The target is an arachnid protein containing an immunoglobulin-like domain, and the sequence used here may be just one domain of it. The binder is a 125-residue nanobody. All structures and outcomes below are computed, so experiments could give different results.

Target sequence: MRMHALLVPALRLAKLDVSSAVIRGEPAWLNCSYTLEGDELYSVKWYKNNVEFYRFLPTDRPPGQKYDLQGVYVDLDQSVEGYVYLKRTDLNTEGVYRCEVSAEAPSFQTVREEKEVRVYGKSL

Starting nanobody sequence: DVQLVESGGGLVQPGGSLRLSCAASGRTFSTYTMGWFRQAPGKEREFVVAINRKGGTGDAVSLEGRFTISRDNAKNTVYLQINSLRPEDTAVYYCASANLSAGTYRIPEKFADYWGQGTLVTVSS

The site centers on the target loop from Leu76 to Glu81, with the Pro58 to Pro63 loop and the strand residues Trp29, Phe56 and Tyr83 nearby. The starting nanobody binds in the model mainly through CDR3, which contacts Arg61, Gln78, Val80, Glu81 and Tyr83. In CDR2, Lys54 forms a salt bridge with target Glu40, and Thr57 makes a backbone hydrogen bond to target Arg61. Numbering is sequential along each chain and follows no antibody scheme. Every replacement is in the nanobody, and each candidate is compared with the parent, the best design up to that point.

The first candidate combines three CDR3 replacements, tyrosine 105 to aspartate, arginine 106 to lysine and phenylalanine 111 to isoleucine, and it outperforms the starting design in silico. The pose shifts. Tyr105 lies against target Arg61, whereas Asp105 has no stable partner. Lys106 hydrogen bonds to the backbone of target Asp77, a residue the arginine only grazes. The smaller Ile111 keeps the hydrophobic contact with target Tyr83 but gives up Val80. The gain cannot be assigned to any one replacement, and all three enter the new parent.

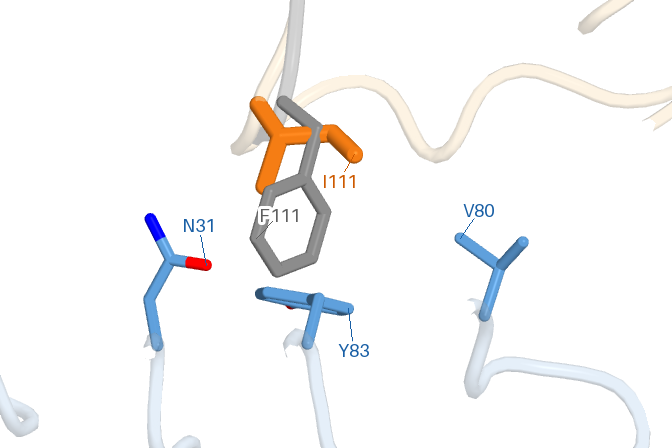
Phenylalanine 111 to isoleucine near target Asn31, Val80 and Tyr83, with the old binder laid onto the new pose (old side chain gray, new orange, target residues blue). Each close-up shows one of several predicted models, with close polar atoms joined by dashes; the description keeps to bonds found in a majority of the models.

With leucine 100 to tryptophan and threonine 104 to isoleucine, both in CDR3, predicted affinity falls sharply. In the parent, Leu100 rests on target Glu81, while Thr104 touches Val80 and hydrogen bonds to Glu81. The candidate has no reliable pose. The bulky indole or the lost hydroxyl could be responsible, and both replacements are discarded.

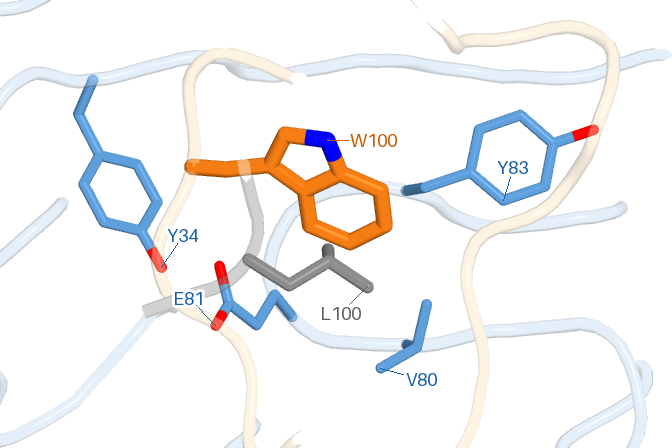
Leucine 100 to tryptophan, with target Tyr34, Val80, Glu81 and Tyr83.

Pairing threonine 104 to alanine with lysine 106 to arginine leaves predicted affinity essentially unchanged. Ala104 cannot make the threonine's side-chain hydrogen bond but still sits against target Glu81, as binder Ala102 now does too. Arg106 makes the same hydrogen bond to the Asp77 backbone as the lysine. The replacements may each be neutral or may cancel, and the parent is kept.

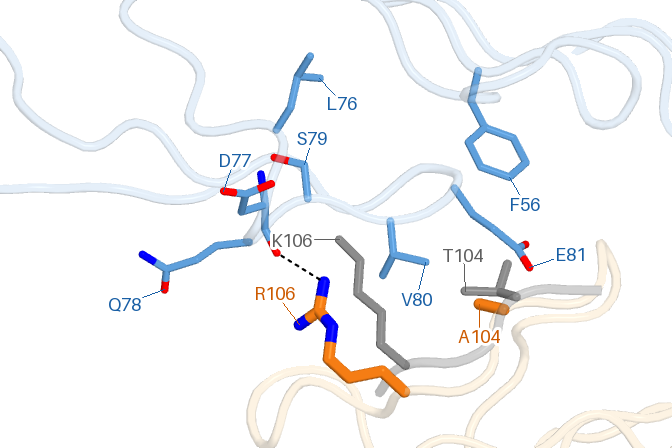
Threonine 104 to alanine and lysine 106 to arginine, with target Phe56 and Leu76 through Glu81.

On its own, threonine 104 to alanine gives a better predicted binder. The alanine only brushes target Val80 and Glu81, but binder Leu100 gains a contact with Val80 and binder Ala102 gains one with Leu41. A smaller side chain may let its neighbors settle closer, outweighing the lost hydrogen bond. The comparison also suggests that Arg106 offsets this benefit in the preceding candidate. Ala104 is carried forward.

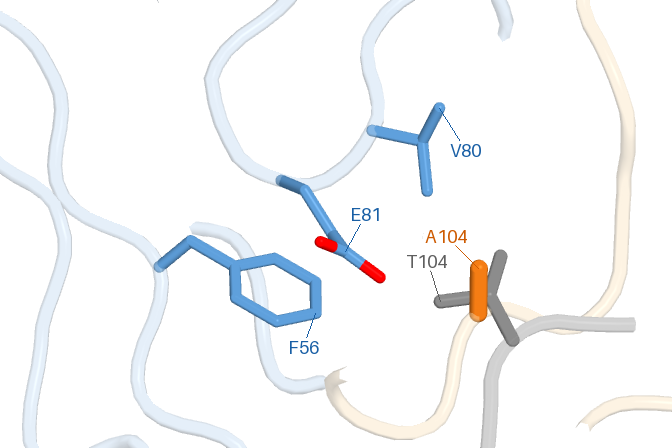
Threonine 104 to alanine, with target Phe56, Val80 and Glu81.

Glutamate 109 to valine, in CDR3, is computed to be unfavorable. Neither residue makes a lasting contact with the target, so the contacts do not explain the result. The parent keeps its glutamate.

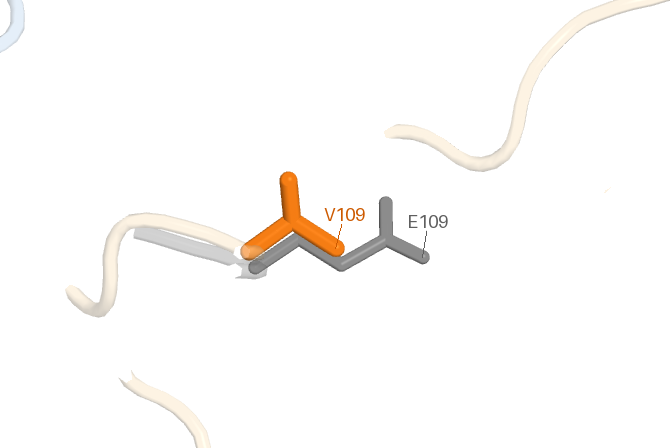
Glutamate 109 to valine, with no target residue close enough to be drawn.

The candidate carrying serine 101 to isoleucine underperforms in silico. This CDR3 residue keeps its backbone hydrogen bond to target Glu81, and the larger side chain reaches Tyr34 and Leu36. However, the salt bridge from binder Lys54 to target Glu40 disappears, as does the contact of binder Ala102 with Leu41. Accommodating the branched side chain appears to cost more than its new packing provides, and serine stays.

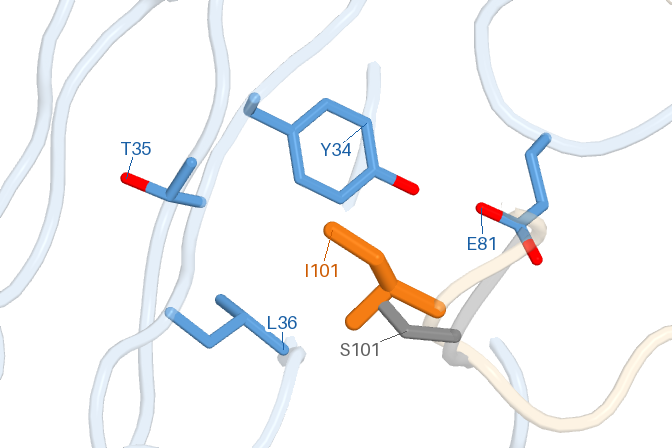
Serine 101 to isoleucine, with target Tyr34, Thr35, Leu36 and Glu81.

Leucine 100 to asparagine yields a much poorer predicted binder. The parent's leucine lies on target Val80 and Glu81, and without it the model finds no dependable pose. Asparagine is similar in size but polar, which suggests that nonpolar packing here helps anchor CDR3. Leucine is retained.

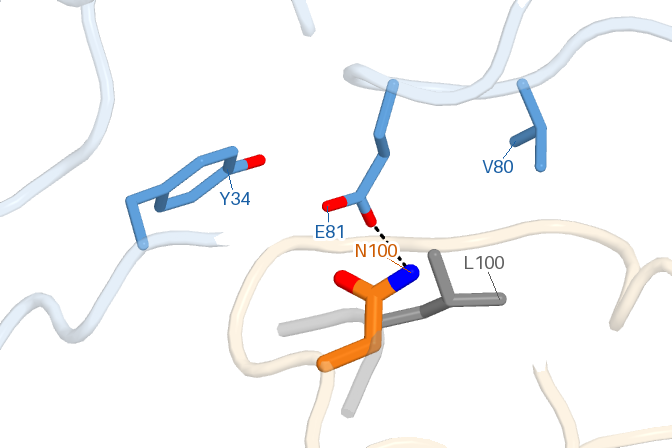
Leucine 100 to asparagine, with target Tyr34, Val80 and Glu81.

When CDR3 alanine 102 is changed to leucine, predicted affinity falls. The alanine touches target Leu41 and Glu81 and makes a backbone hydrogen bond to Glu81. The leucine holds none of these contacts, although binder Ser101 gains a hydrogen bond to Glu81. The larger hydrophobic group probably cannot occupy the alanine's place and has no alternative partner. It is not adopted.

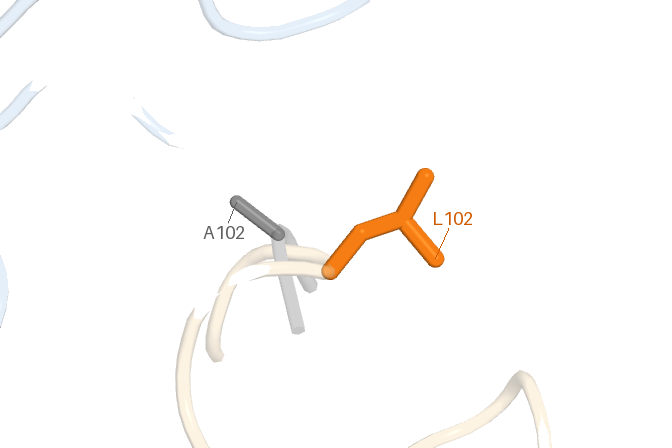
Alanine 102 to leucine, with the old binder laid onto the new pose and no target residue close enough to be drawn.

Alanine 104 to proline is computed to be unfavorable. The light contacts with target Val80 and Glu81 vanish, binder Ala102 trades target Leu41 for Phe56, and binder Lys106 loses its contact with Val80. Proline restricts the backbone and removes its amide hydrogen, so these scattered changes may reflect a reshaped loop. Alanine remains in the parent.

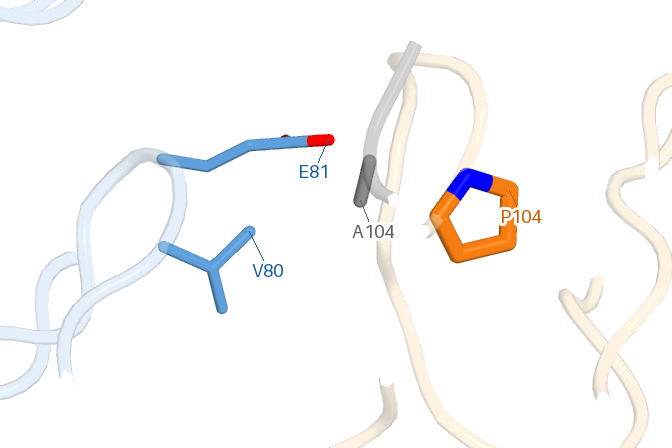
Alanine 104 to proline, with target Val80 and Glu81.

A candidate with serine 101 to glycine, alanine 102 to lysine and glutamate 109 to valine outperforms the parent in silico. Gly101 preserves the backbone hydrogen bond to target Glu81, which needs no side chain. Lys102 gives up the alanine's contacts, but forms salt bridges with target Glu40 and Glu104 and lies against Pro58. Unlike leucine, it offers a charge that complements these acidic residues. Val109 still has no stable contact.

The pose also shifts, bringing binder Asp105, Lys106 and Pro108 against target Pro63, Asp77 and Gln78, respectively. Binder Lys54 loses its salt bridge with Glu40, and Lys106 its hydrogen bond to the Asp77 backbone. All three replacements are carried forward, though none can be credited individually, and Val109 alone is unfavorable in the earlier prediction.

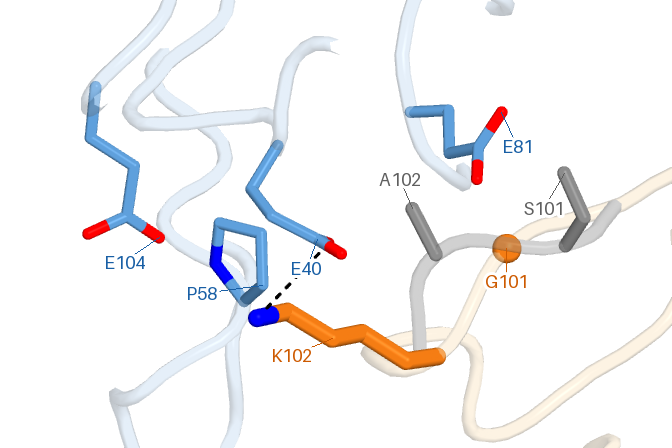
Alanine 102 to lysine and serine 101 to glycine, with target Glu40, Pro58, Glu81 and Glu104 and the old binder laid onto the new pose.

Leucine 100 to phenylalanine together with alanine 104 to serine underperforms by a wide margin in silico. The parent's Leu100 covers target Val80 and Glu81, and its Ala104 just reaches Phe56 and Val80. The candidate cannot be placed with confidence. A rigid ring may fit poorly where leucine sits, although an effect of the serine cannot be excluded. Neither is kept.

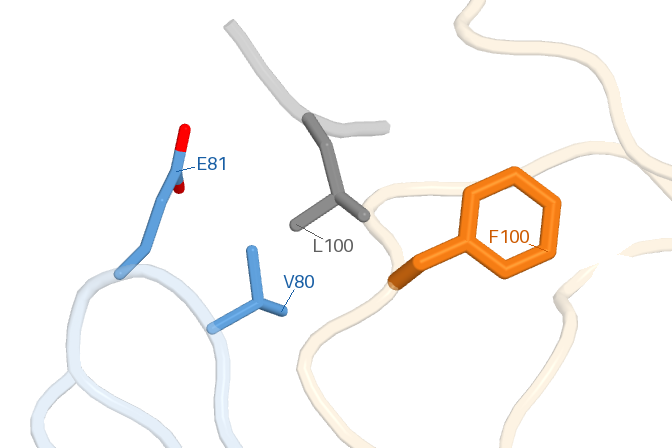
Leucine 100 to phenylalanine, with target Val80 and Glu81 and the variant laid onto the earlier design's pose.

Predicted affinity rises with glycine 56 to glutamate in CDR2 and lysine 110 to arginine in CDR3. Glu56 brings a negative charge into marginal contact with target Arg61, where glycine has no steady contact. Arg110 lies on target Trp29 and Tyr83 as the lysine does, and its flat guanidinium group may suit these aromatic rings better. Binder Pro108 gains target Ser79, while binder Lys106 loses Val80. Either replacement could account for the improvement, and both join the parent.

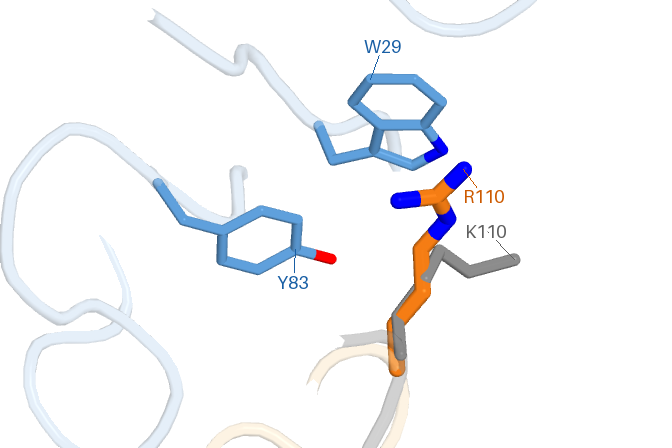
Lysine 110 to arginine, with target Trp29 and Tyr83.

Leucine 100 to methionine, aspartate 105 to tyrosine and proline 108 to glutamine together are computed to be strongly unfavorable. No trustworthy pose emerges. Three sets of parent contacts are affected: Leu100 with target Val80 and Glu81, Asp105 with Pro63, and Pro108 with Gln78, Ser79, Val80 and Tyr83. Exchanging the compact proline for a flexible polar chain could disturb both packing and loop shape, but the causes cannot be separated. The parent is unchanged.

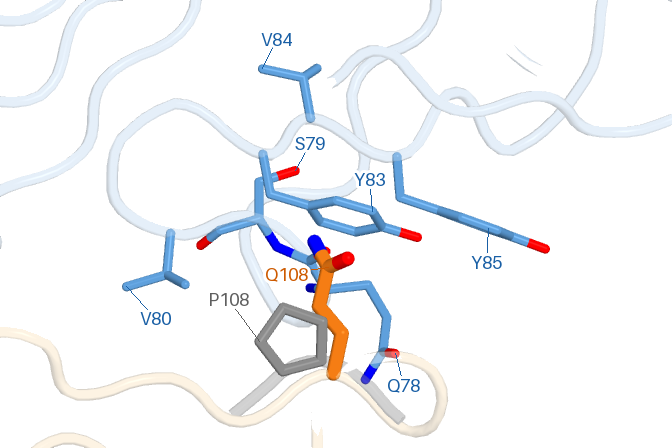
Proline 108 to glutamine, with target Gln78, Ser79, Val80, Tyr83, Val84 and Tyr85 and the variant laid onto the earlier design's pose.

Lysine 106 to arginine, now tested alone, produces a better predicted binder. Both residues lie against target Asp77 and form a salt bridge with it, but the arginine also reaches Val80. This added packing plausibly explains the gain. The same replacement brings no benefit alongside Ala104 earlier, so its value seems to depend on the pose and surrounding sequence. Arg106 enters the parent, restoring the starting residue.

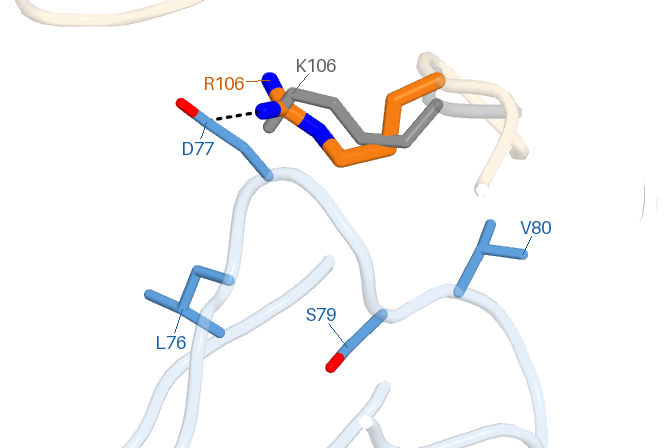
Lysine 106 to arginine, with target Leu76, Asp77, Ser79 and Val80.

For leucine 100 to arginine, arginine 110 to leucine and isoleucine 111 to phenylalanine combined, predicted affinity falls steeply. The model gives no credible pose. The candidate puts a charge where leucine meets target Val80 and Glu81, and alters both the residue lying on Trp29 and Tyr83 and its neighbor on Tyr83. The loss of Leu100 may be sufficient, so little can be concluded about the other two. All three are dropped.

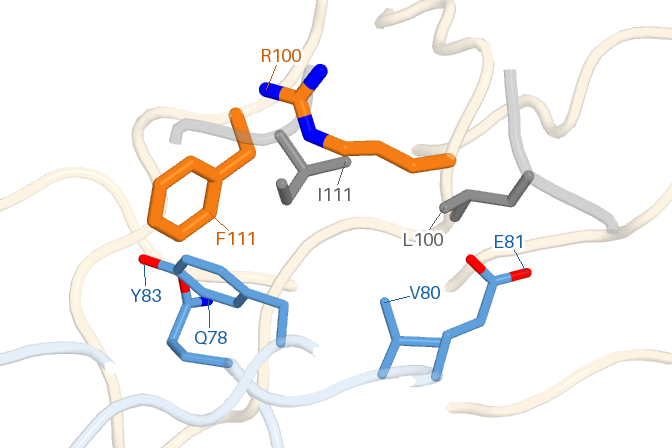
Leucine 100 to arginine and isoleucine 111 to phenylalanine, with target Gln78, Val80, Glu81 and Tyr83 and the variant laid onto the earlier design's pose.

Arginine 106 to isoleucine makes a far poorer predicted binder. Isoleucine still touches target Asp77 and Val80 but cannot form the salt bridge. Binder Asp105 also loses target Pro63, and binder Val109 loses a backbone hydrogen bond to Gln78. Packing alone therefore seems insufficient here, and the charge pair may help hold the adjoining loop in place. Arginine is retained.

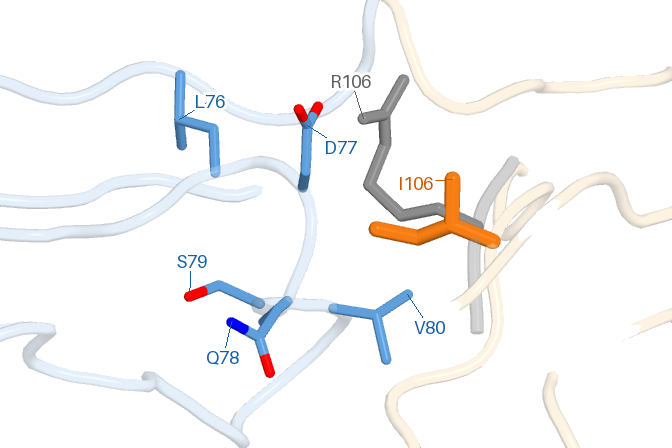
Arginine 106 to isoleucine, with target Leu76 through Val80.

The best design overall is the parent obtained by restoring Arg106. It is a much better predicted binder than the starting nanobody, and its interface is modelled with confidence. It differs from the start by Glu56, Gly101, Lys102, Ala104, Asp105, Val109, Arg110 and Ile111.

Final nanobody sequence: DVQLVESGGGLVQPGGSLRLSCAASGRTFSTYTMGWFRQAPGKEREFVVAINRKGETGDAVSLEGRFTISRDNAKNTVYLQINSLRPEDTAVYYCASANLGKGADRIPVRIADYWGQGTLVTVSS

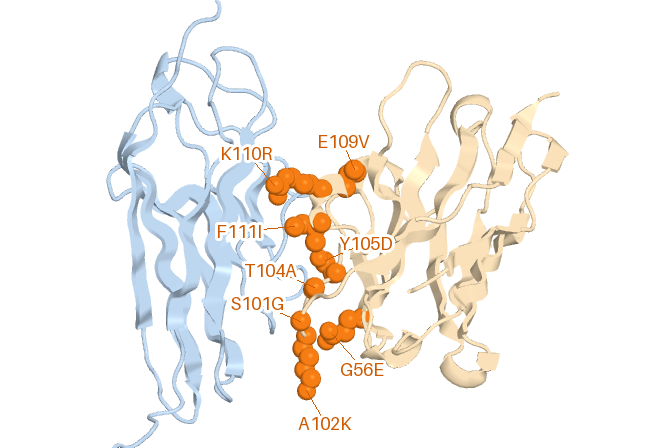
The final complex, with the target pale blue, the binder pale orange and side chains that differ from the start shown as orange spheres.

Against this target, the predictions favor a CDR3 that follows the Asp77 to Glu81 loop and extends onto Tyr83 and Trp29. The clearest preferences are leucine at binder position 100, on target Val80 and Glu81, and a positive residue at 106, ideally arginine in the final pose, paired with Asp77. Every candidate lacking Leu100 loses a reliable pose, although only asparagine is tested alone. Small residues are favored at 101, whose backbone bonds to Glu81, and at 104, where alanine is preferred.

Other features of the favored interface have no support from single replacements. Binder Pro108 spans target Gln78 to Val80 and Tyr83, the Val109 backbone bonds to Gln78, Arg110 lies on Trp29 and Tyr83, and Ile111 adds hydrophobic contact with Tyr83. On the other target loop, binder Asp105 touches Pro63 and Glu56 now forms a salt bridge with Arg61. The salt bridges first made by Lys102 are not among the final contacts, so its role is less certain. The predictions argue against replacing Leu100, removing the charge at 106, placing large hydrophobic side chains at 101 or 102, and introducing proline at 104.